Client: The target is a homing endonuclease: MMMHYGYVIAYKDKPGFVLPYEYGGCCKVFSDEAKAKNEYEALKAYLEHKFVTRVKSVERRVVPRKWWFPKVLIVTTRYSDDELKSLRQIINTLHVKKVRLA

The starting nanobody, numbered sequentially along its chain, is: QVQLVESGGGVVQTGDSLMLSCTVSGHILDDYVIGWFRQTPRKQREFVAAIFSIGDSAIYGNSVKGRFTVSRDNAKNMVYLRMNSLKPEDTAVYFCAVIPPEDFPGVFLGGYGYWGQGTQVTVSS

The two are predicted to dock like this:
């Protein structure tokens, strides 16, 4: 049976277990190492930005008003200190990992 | 709909500077990322730089850190990529894109947001 390889973006948790980075709760596997390396560069830069700004998410809420145009609110959620520590761990250990596929 | 048009490409010498522009038209989300990407026939498309609409903060790929700067002019609906100390390795078609911030992770996994047609940058030895 021929062995097939793919690539994932991975990191180490504090105990040292290697975990896949998840996109919307799912791990994504790249068939092309060059694409995985490009994603790694983009993802690492993105995570560094999130760490520096502490912005976890931004939501646009439209608040209706009876006699005026709707009010648009920008709702920002920030990382807690514990979440920033976890994010730093992810950033510091982020890497492309070759994985065996079935 | 959103349309993006890149401009400012051309042929330059090693060590020169060049500024690319991305004109963004149409309705854009309040929170977005405008990214610059490049592609050559020999390589897959790679991430160059991006600017976030919230905070006007920027991120860069390792190969261009310190040489390239991305900026935005909201009054003109334009995003710029200033490229300094150009090298032959920077030769590529440069694209701009508007991407929802939550979709920027995984950008190399499929189609994303709105993309321009690209502008050629050629750096001679």

Consultant: Every structure and outcome here is predicted, and none rests on binding measurements.

Client: What does p.Asp30Glu do in the nanobody's CDR1?

Consultant: It is predicted to destabilize the complex. Asp30 forms a salt bridge with target Arg60 and rests against target Ile74. Glutamate keeps the charge, so its extra length may be the problem, but the variant cannot be placed reliably enough to tell.

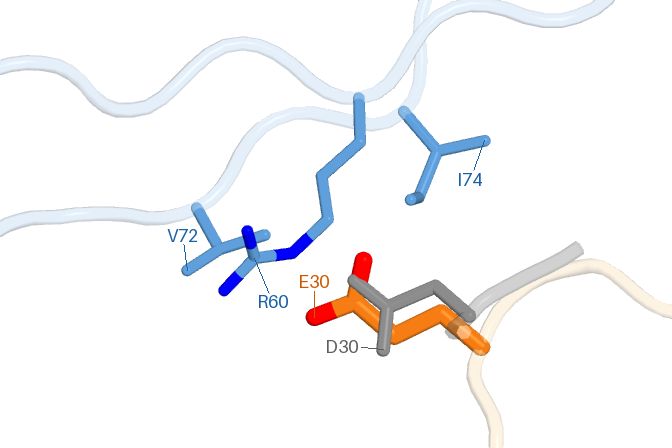
The p.Asp30Glu variant on the earlier pose, with the old side chain gray, the new one orange, and target Arg60, Val72 and Ile74 blue. Throughout, dashed lines are the polar contacts of just the one model drawn; the text follows the consensus of the predictions, so the two can differ.

Client: How about p.Asp30Asn together with p.Pro101Ile and p.Leu109Gly in CDR3?

Consultant: The prediction is a less stable complex, so the starting design stays. The substitutions remove the charge facing target Arg60, a proline grazing target Tyr46, and a leucine lying against target Lys28 and Phe30. The new pose is uncertain, and no single change can be blamed.

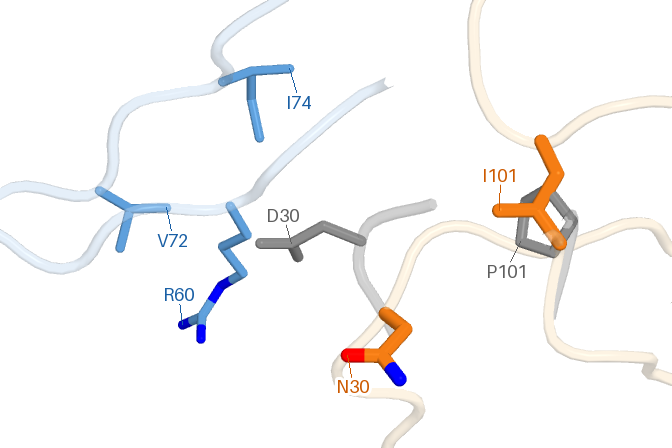
The p.Asp30Asn and p.Pro101Ile substitutions on the earlier pose, with target Arg60, Val72 and Ile74.

Client: And p.Phe52Gly in CDR2?

Consultant: That is predicted to destabilize the complex greatly. The Phe52 ring sits against target Tyr46 and His49, both on a helix. No dependable pose emerges with glycine, which presumably leaves those aromatic side chains uncovered.

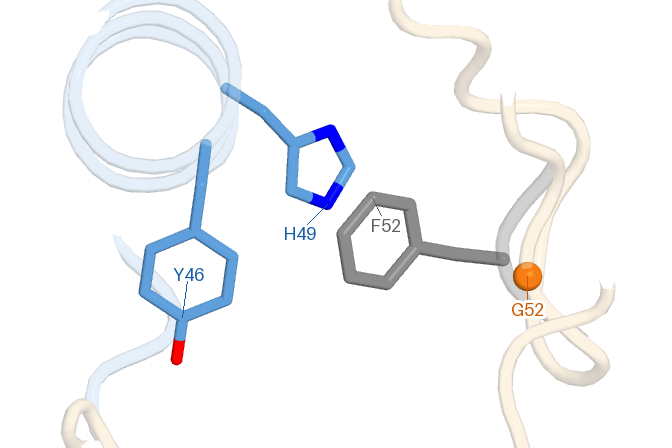
The p.Phe52Gly variant on the earlier pose, with target Tyr46 and His49.

Client: What happens with p.Gly55Pro in the same loop?

Consultant: Proline is predicted to stabilize the complex, making this the best design so far. Gly55 has no consistent contact, whereas Pro55 meets target His49, Thr53 and Val55. The binder's neighboring Ile54 also gains contact with target Ile74. The ring adds nonpolar surface and restricts the backbone, which may hold the loop against the target.

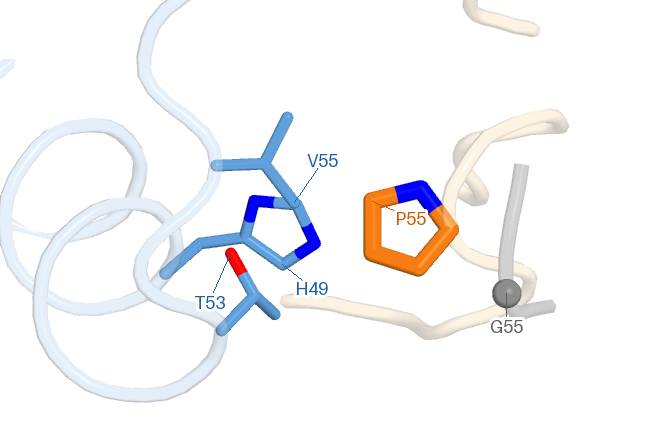
The p.Gly55Pro substitution with target His49, Thr53 and Val55.

Client: With Pro55 carried forward, what does p.Phe108Leu do in CDR3?

Consultant: Predicted stability is about the same, and the substitution is not kept. Phe108 touches target Asn38, Glu39 and Ala42 and makes a backbone hydrogen bond to Glu39. Leucine retains only the Asn38 contact, and binder Gln44 loses touch with target Ala34. The contacts do not explain why these losses cost so little.

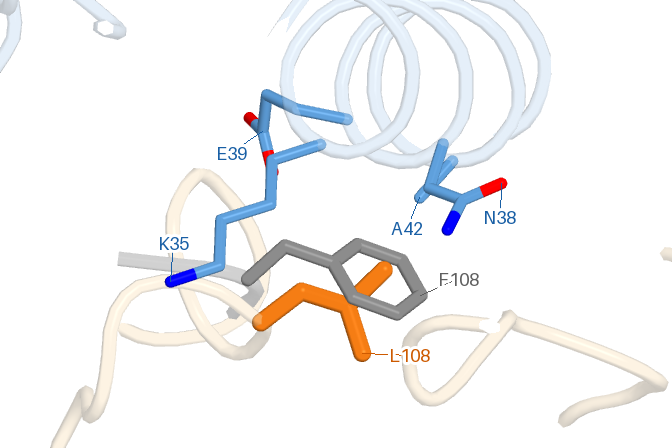
The p.Phe108Leu substitution with target Lys35, Asn38, Glu39 and Ala42.

Client: What about p.Ile99Thr, at the start of CDR3?

Consultant: A large destabilization is predicted. Ile99 has no persistent contact with the target, and the variant's placement is unresolved, so contacts offer no explanation. Isoleucine may support the loop from within in a way that the smaller, polar threonine cannot.

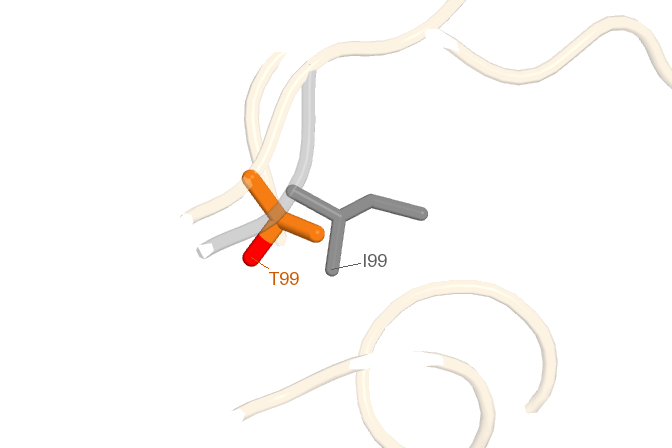
The p.Ile99Thr substitution, with no target residue near enough to draw.

Client: How does p.Phe108Lys fare?

Consultant: It is predicted to destabilize the complex severely. Lysine gives up the ring's contacts with target Asn38, Glu39 and Ala42 and only brushes target Lys28. Binder Leu109 loses target Lys28 and Phe30, and target Ala42 exchanges binder Phe104 for Pro105, while binder Ile59 gains target Tyr46. Since leucine is tolerated, the positive charge is a likelier cause than the missing ring.

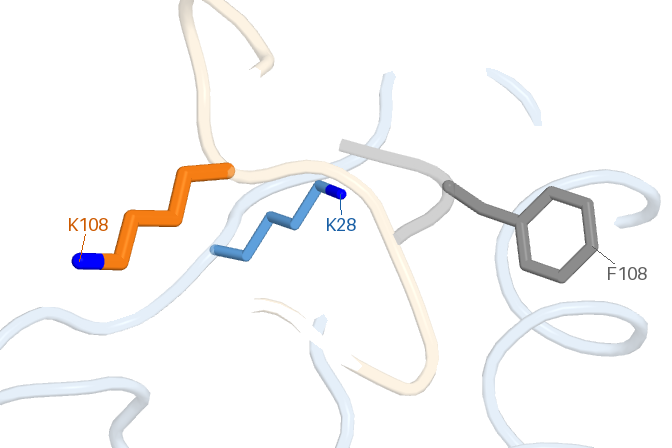
The p.Phe108Lys substitution with target Lys28, the old binder laid onto the new pose.

Client: What does p.Ser57Arg do in CDR2?

Consultant: The complex is predicted to be more stable, so Arg57 joins Pro55 in the best design so far. Serine hydrogen-bonds to target His49. Arginine also makes that bond while lying against His49 and target Val52. No salt bridge appears, so the benefit probably comes from the long side chain's packing.

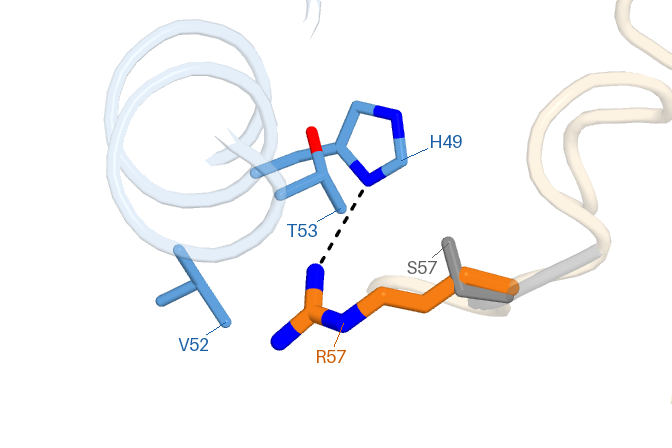
The p.Ser57Arg substitution with target His49, Val52 and Thr53.

Client: And p.Asp31Asn in CDR1?

Consultant: This one is predicted to destabilize the complex and is set aside. Asp31 rests on target Val58, in a strand, whereas asparagine only grazes it. The two side chains are similar in size, and the looser contact may be only part of the reason.

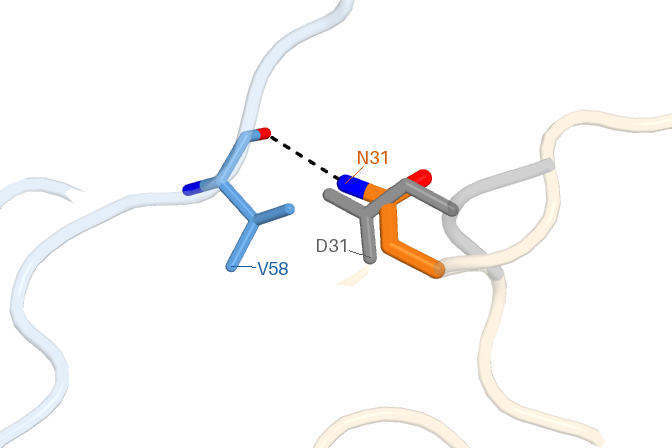
The p.Asp31Asn substitution with target Val58.

Client: What comes of p.Gly106Met in CDR3?

Consultant: Predicted stability falls sharply. Gly106 makes a backbone hydrogen bond to target Glu39, and the methionine variant has no trustworthy pose. Having no side chain probably lets glycine bring the backbone close to that helix.

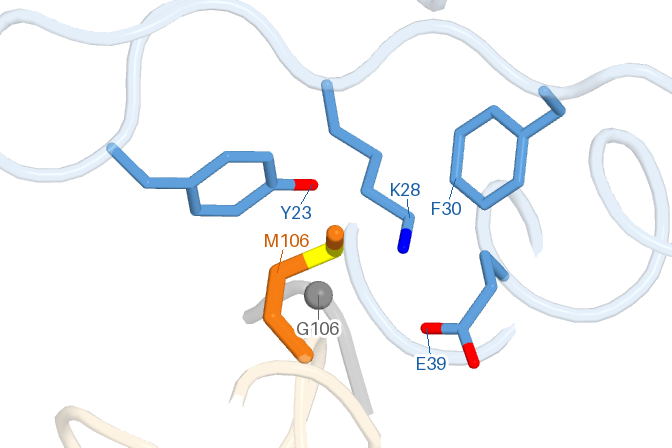
The p.Gly106Met substitution with target Tyr23, Lys28, Phe30 and Glu39.

Client: And p.Gly110Asp, further along that loop?

Consultant: It is predicted to destabilize the complex strongly. Neither glycine nor aspartate holds a steady target contact in this trial, so the contacts leave the result unexplained. The loop, as it stands, may accommodate the added side chain poorly.

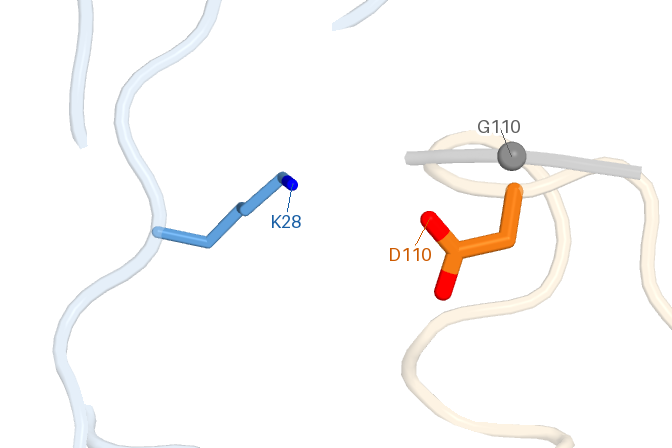
The p.Gly110Asp substitution with target Lys28.

Client: How about p.Phe108Trp?

Consultant: Tryptophan is predicted to make the complex much less stable. Phe108 fits against target Asn38, Glu39 and Ala42, and the larger ring system may be too bulky there. That is an inference, since the variant's contacts cannot be assigned with confidence.

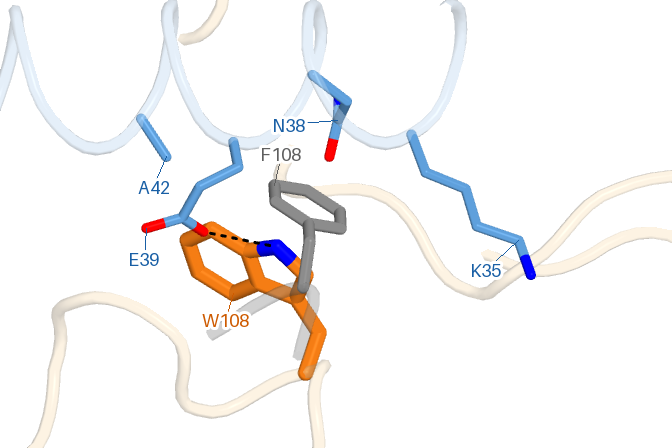
The p.Phe108Trp substitution with target Lys35, Asn38, Glu39 and Ala42.

Client: What if p.Pro101Ala, p.Gly106Met and p.Leu109Ala come together?

Consultant: Together they are predicted to destabilize the complex greatly. Ala101 grazes target Tyr46 as proline does. Met106 touches target Tyr23, but binder positions 106 and 107 both lose their backbone hydrogen bonds to target Glu39. Ala109 keeps leucine's contacts with target Lys28 and Phe30 but not Tyr23. The result resembles that of Met106 alone, though the alanines may contribute.

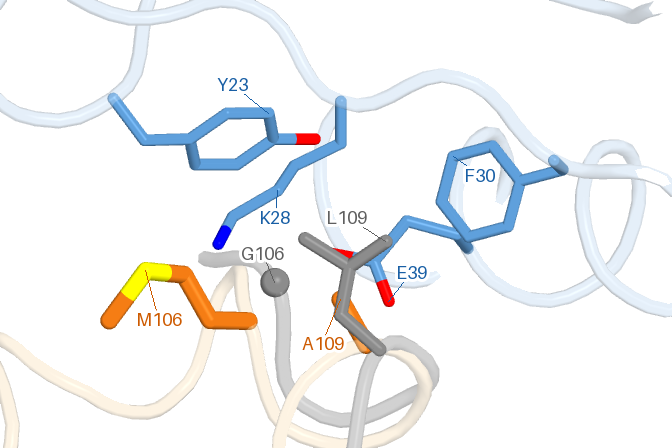
The p.Leu109Ala and p.Gly106Met substitutions with target Tyr23, Lys28, Phe30 and Glu39.

Client: And p.Ile59Leu in CDR2, with p.Gly106Asp and p.Leu109Thr?

Consultant: This trial is predicted to destabilize the complex severely. Beforehand, Ile59 touches target Ala45 and His49, Gly106 bonds to target Glu39, and Leu109 covers target Tyr23, Lys28 and Phe30. Afterward, the binder's position is uncertain. Aspartate near Glu39 could be repelled, but the three effects cannot be separated.

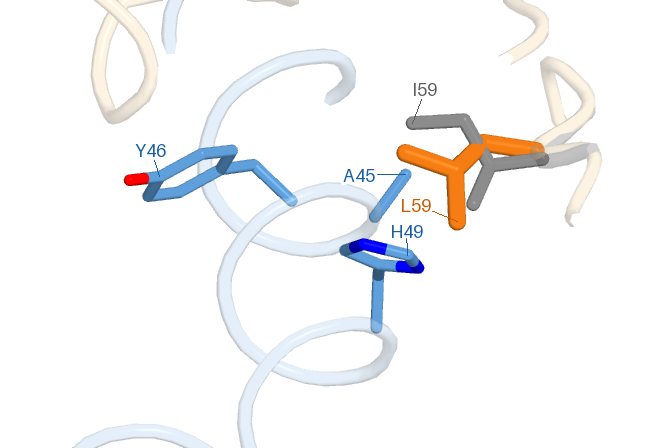
The p.Ile59Leu substitution on the earlier pose, with target Ala45, Tyr46 and His49.

Client: What about combining p.Asp31Asn, p.Phe108Leu and p.Gly110Asp?

Consultant: The combination is predicted to stabilize the complex, and all three enter the best design so far. Asn31 keeps the contact with target Val58. Leu108 retains packing with target Asn38 and the backbone bond to target Glu39, but not the ring's wider coverage. Asp110 forms a salt bridge with target Lys28, where glycine has no steady partner. Elsewhere, binder Glu46 gains target Asn38, and binder Val107 loses its backbone bond to Glu39.

Singly, Asn31 is predicted to destabilize, Leu108 to change little and Asp110 to destabilize strongly, so the effects do not simply add. Perhaps the smaller leucine lets the loop bring Asp110 to Lys28, but no variant isolates that pair.

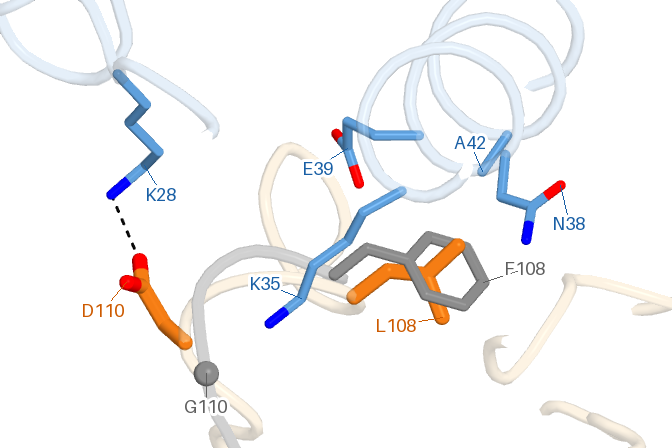
The p.Phe108Leu and p.Gly110Asp substitutions with target Lys28, Lys35, Asn38, Glu39 and Ala42.

Client: What does p.Gly106Met do on this background?

Consultant: It is predicted to destabilize the complex greatly. Methionine trades the backbone bond to target Glu39 for contact with target Tyr23, and the binder shifts. Its Asp30 loses the salt bridge to target Arg60, and its Gln44 loses a hydrogen bond to target Asp32. The backbone bond of binder Arg45 moves from target Asn38 to Lys35. New contacts, from binder Leu29 to target Ile74 and from binder Phe47 to target Asn38, apparently do not compensate.

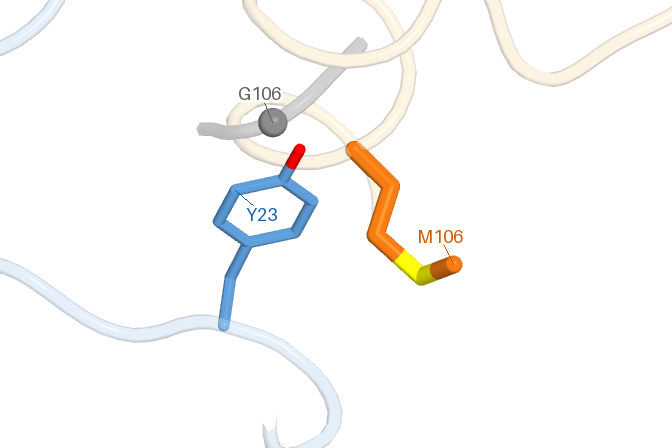
The p.Gly106Met substitution with target Tyr23, the old binder laid onto the new pose.

Client: And p.Pro101Ala by itself?

Consultant: It leaves predicted stability essentially unchanged and is not carried forward. Both residues only skim target Tyr46, which suggests that the proline ring contributes little here.

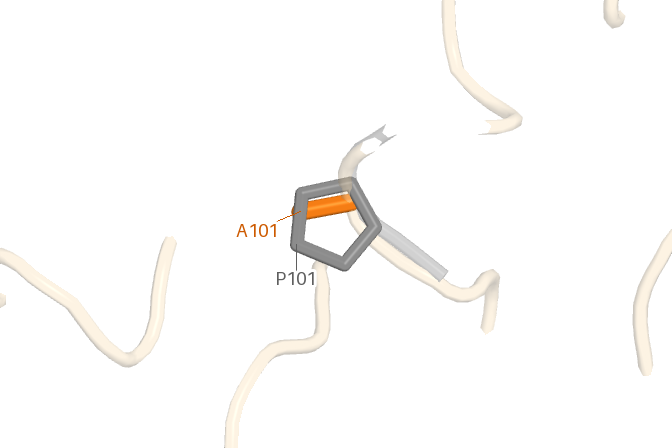
The p.Pro101Ala substitution, with no target residue near enough to draw.

Client: Which design is best overall?

Consultant: The one carrying p.Asp31Asn, p.Gly55Pro, p.Ser57Arg, p.Phe108Leu and p.Gly110Asp. Its complex is predicted to be far more stable than the starting one, with moderate confidence in the interface. Its sequence is: QVQLVESGGGVVQTGDSLMLSCTVSGHILDNYVIGWFRQTPRKQREFVAAIFSIPDRAIYGNSVKGRFTVSRDNAKNMVYLRMNSLKPEDTAVYFCAVIPPEDFPGVLLDGYGYWGQGTQVTVSS

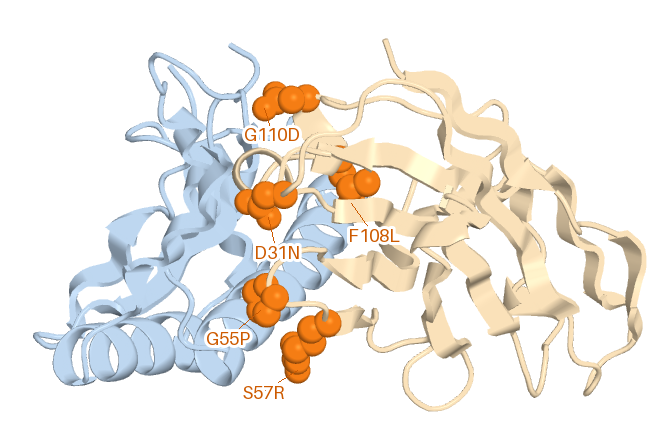
The whole final complex, with the target pale blue, the binder pale orange and the side chains that differ from the start as orange spheres.

Client: So what does this target want from a binder?

Consultant: The predictions favor close CDR2 packing around target His49, with an aromatic ring at binder position 52, proline at 55 and a long, hydrogen-bonding arginine at 57. In CDR1, they favor aspartate at 30, facing target Arg60. The binder's framework also takes part, through Gln44, Arg45, Glu46, Phe47 and Asn62, along the target stretch from Asp32 to Ala42.

In CDR3, the modelled interface has Phe104 and Pro105 against target Tyr46, and Leu109 against target Lys28 and Phe30. The predictions favor isoleucine at binder position 99, glycine at 106 for the backbone bond to target Glu39, and phenylalanine or leucine at 108. They disfavor glutamate at 30, glycine at 52, threonine at 99, methionine at 106, and lysine or tryptophan at 108. Binder Asn31 and Asp110 are each disfavored alone but favored together with Leu108, so those three are best treated as a set.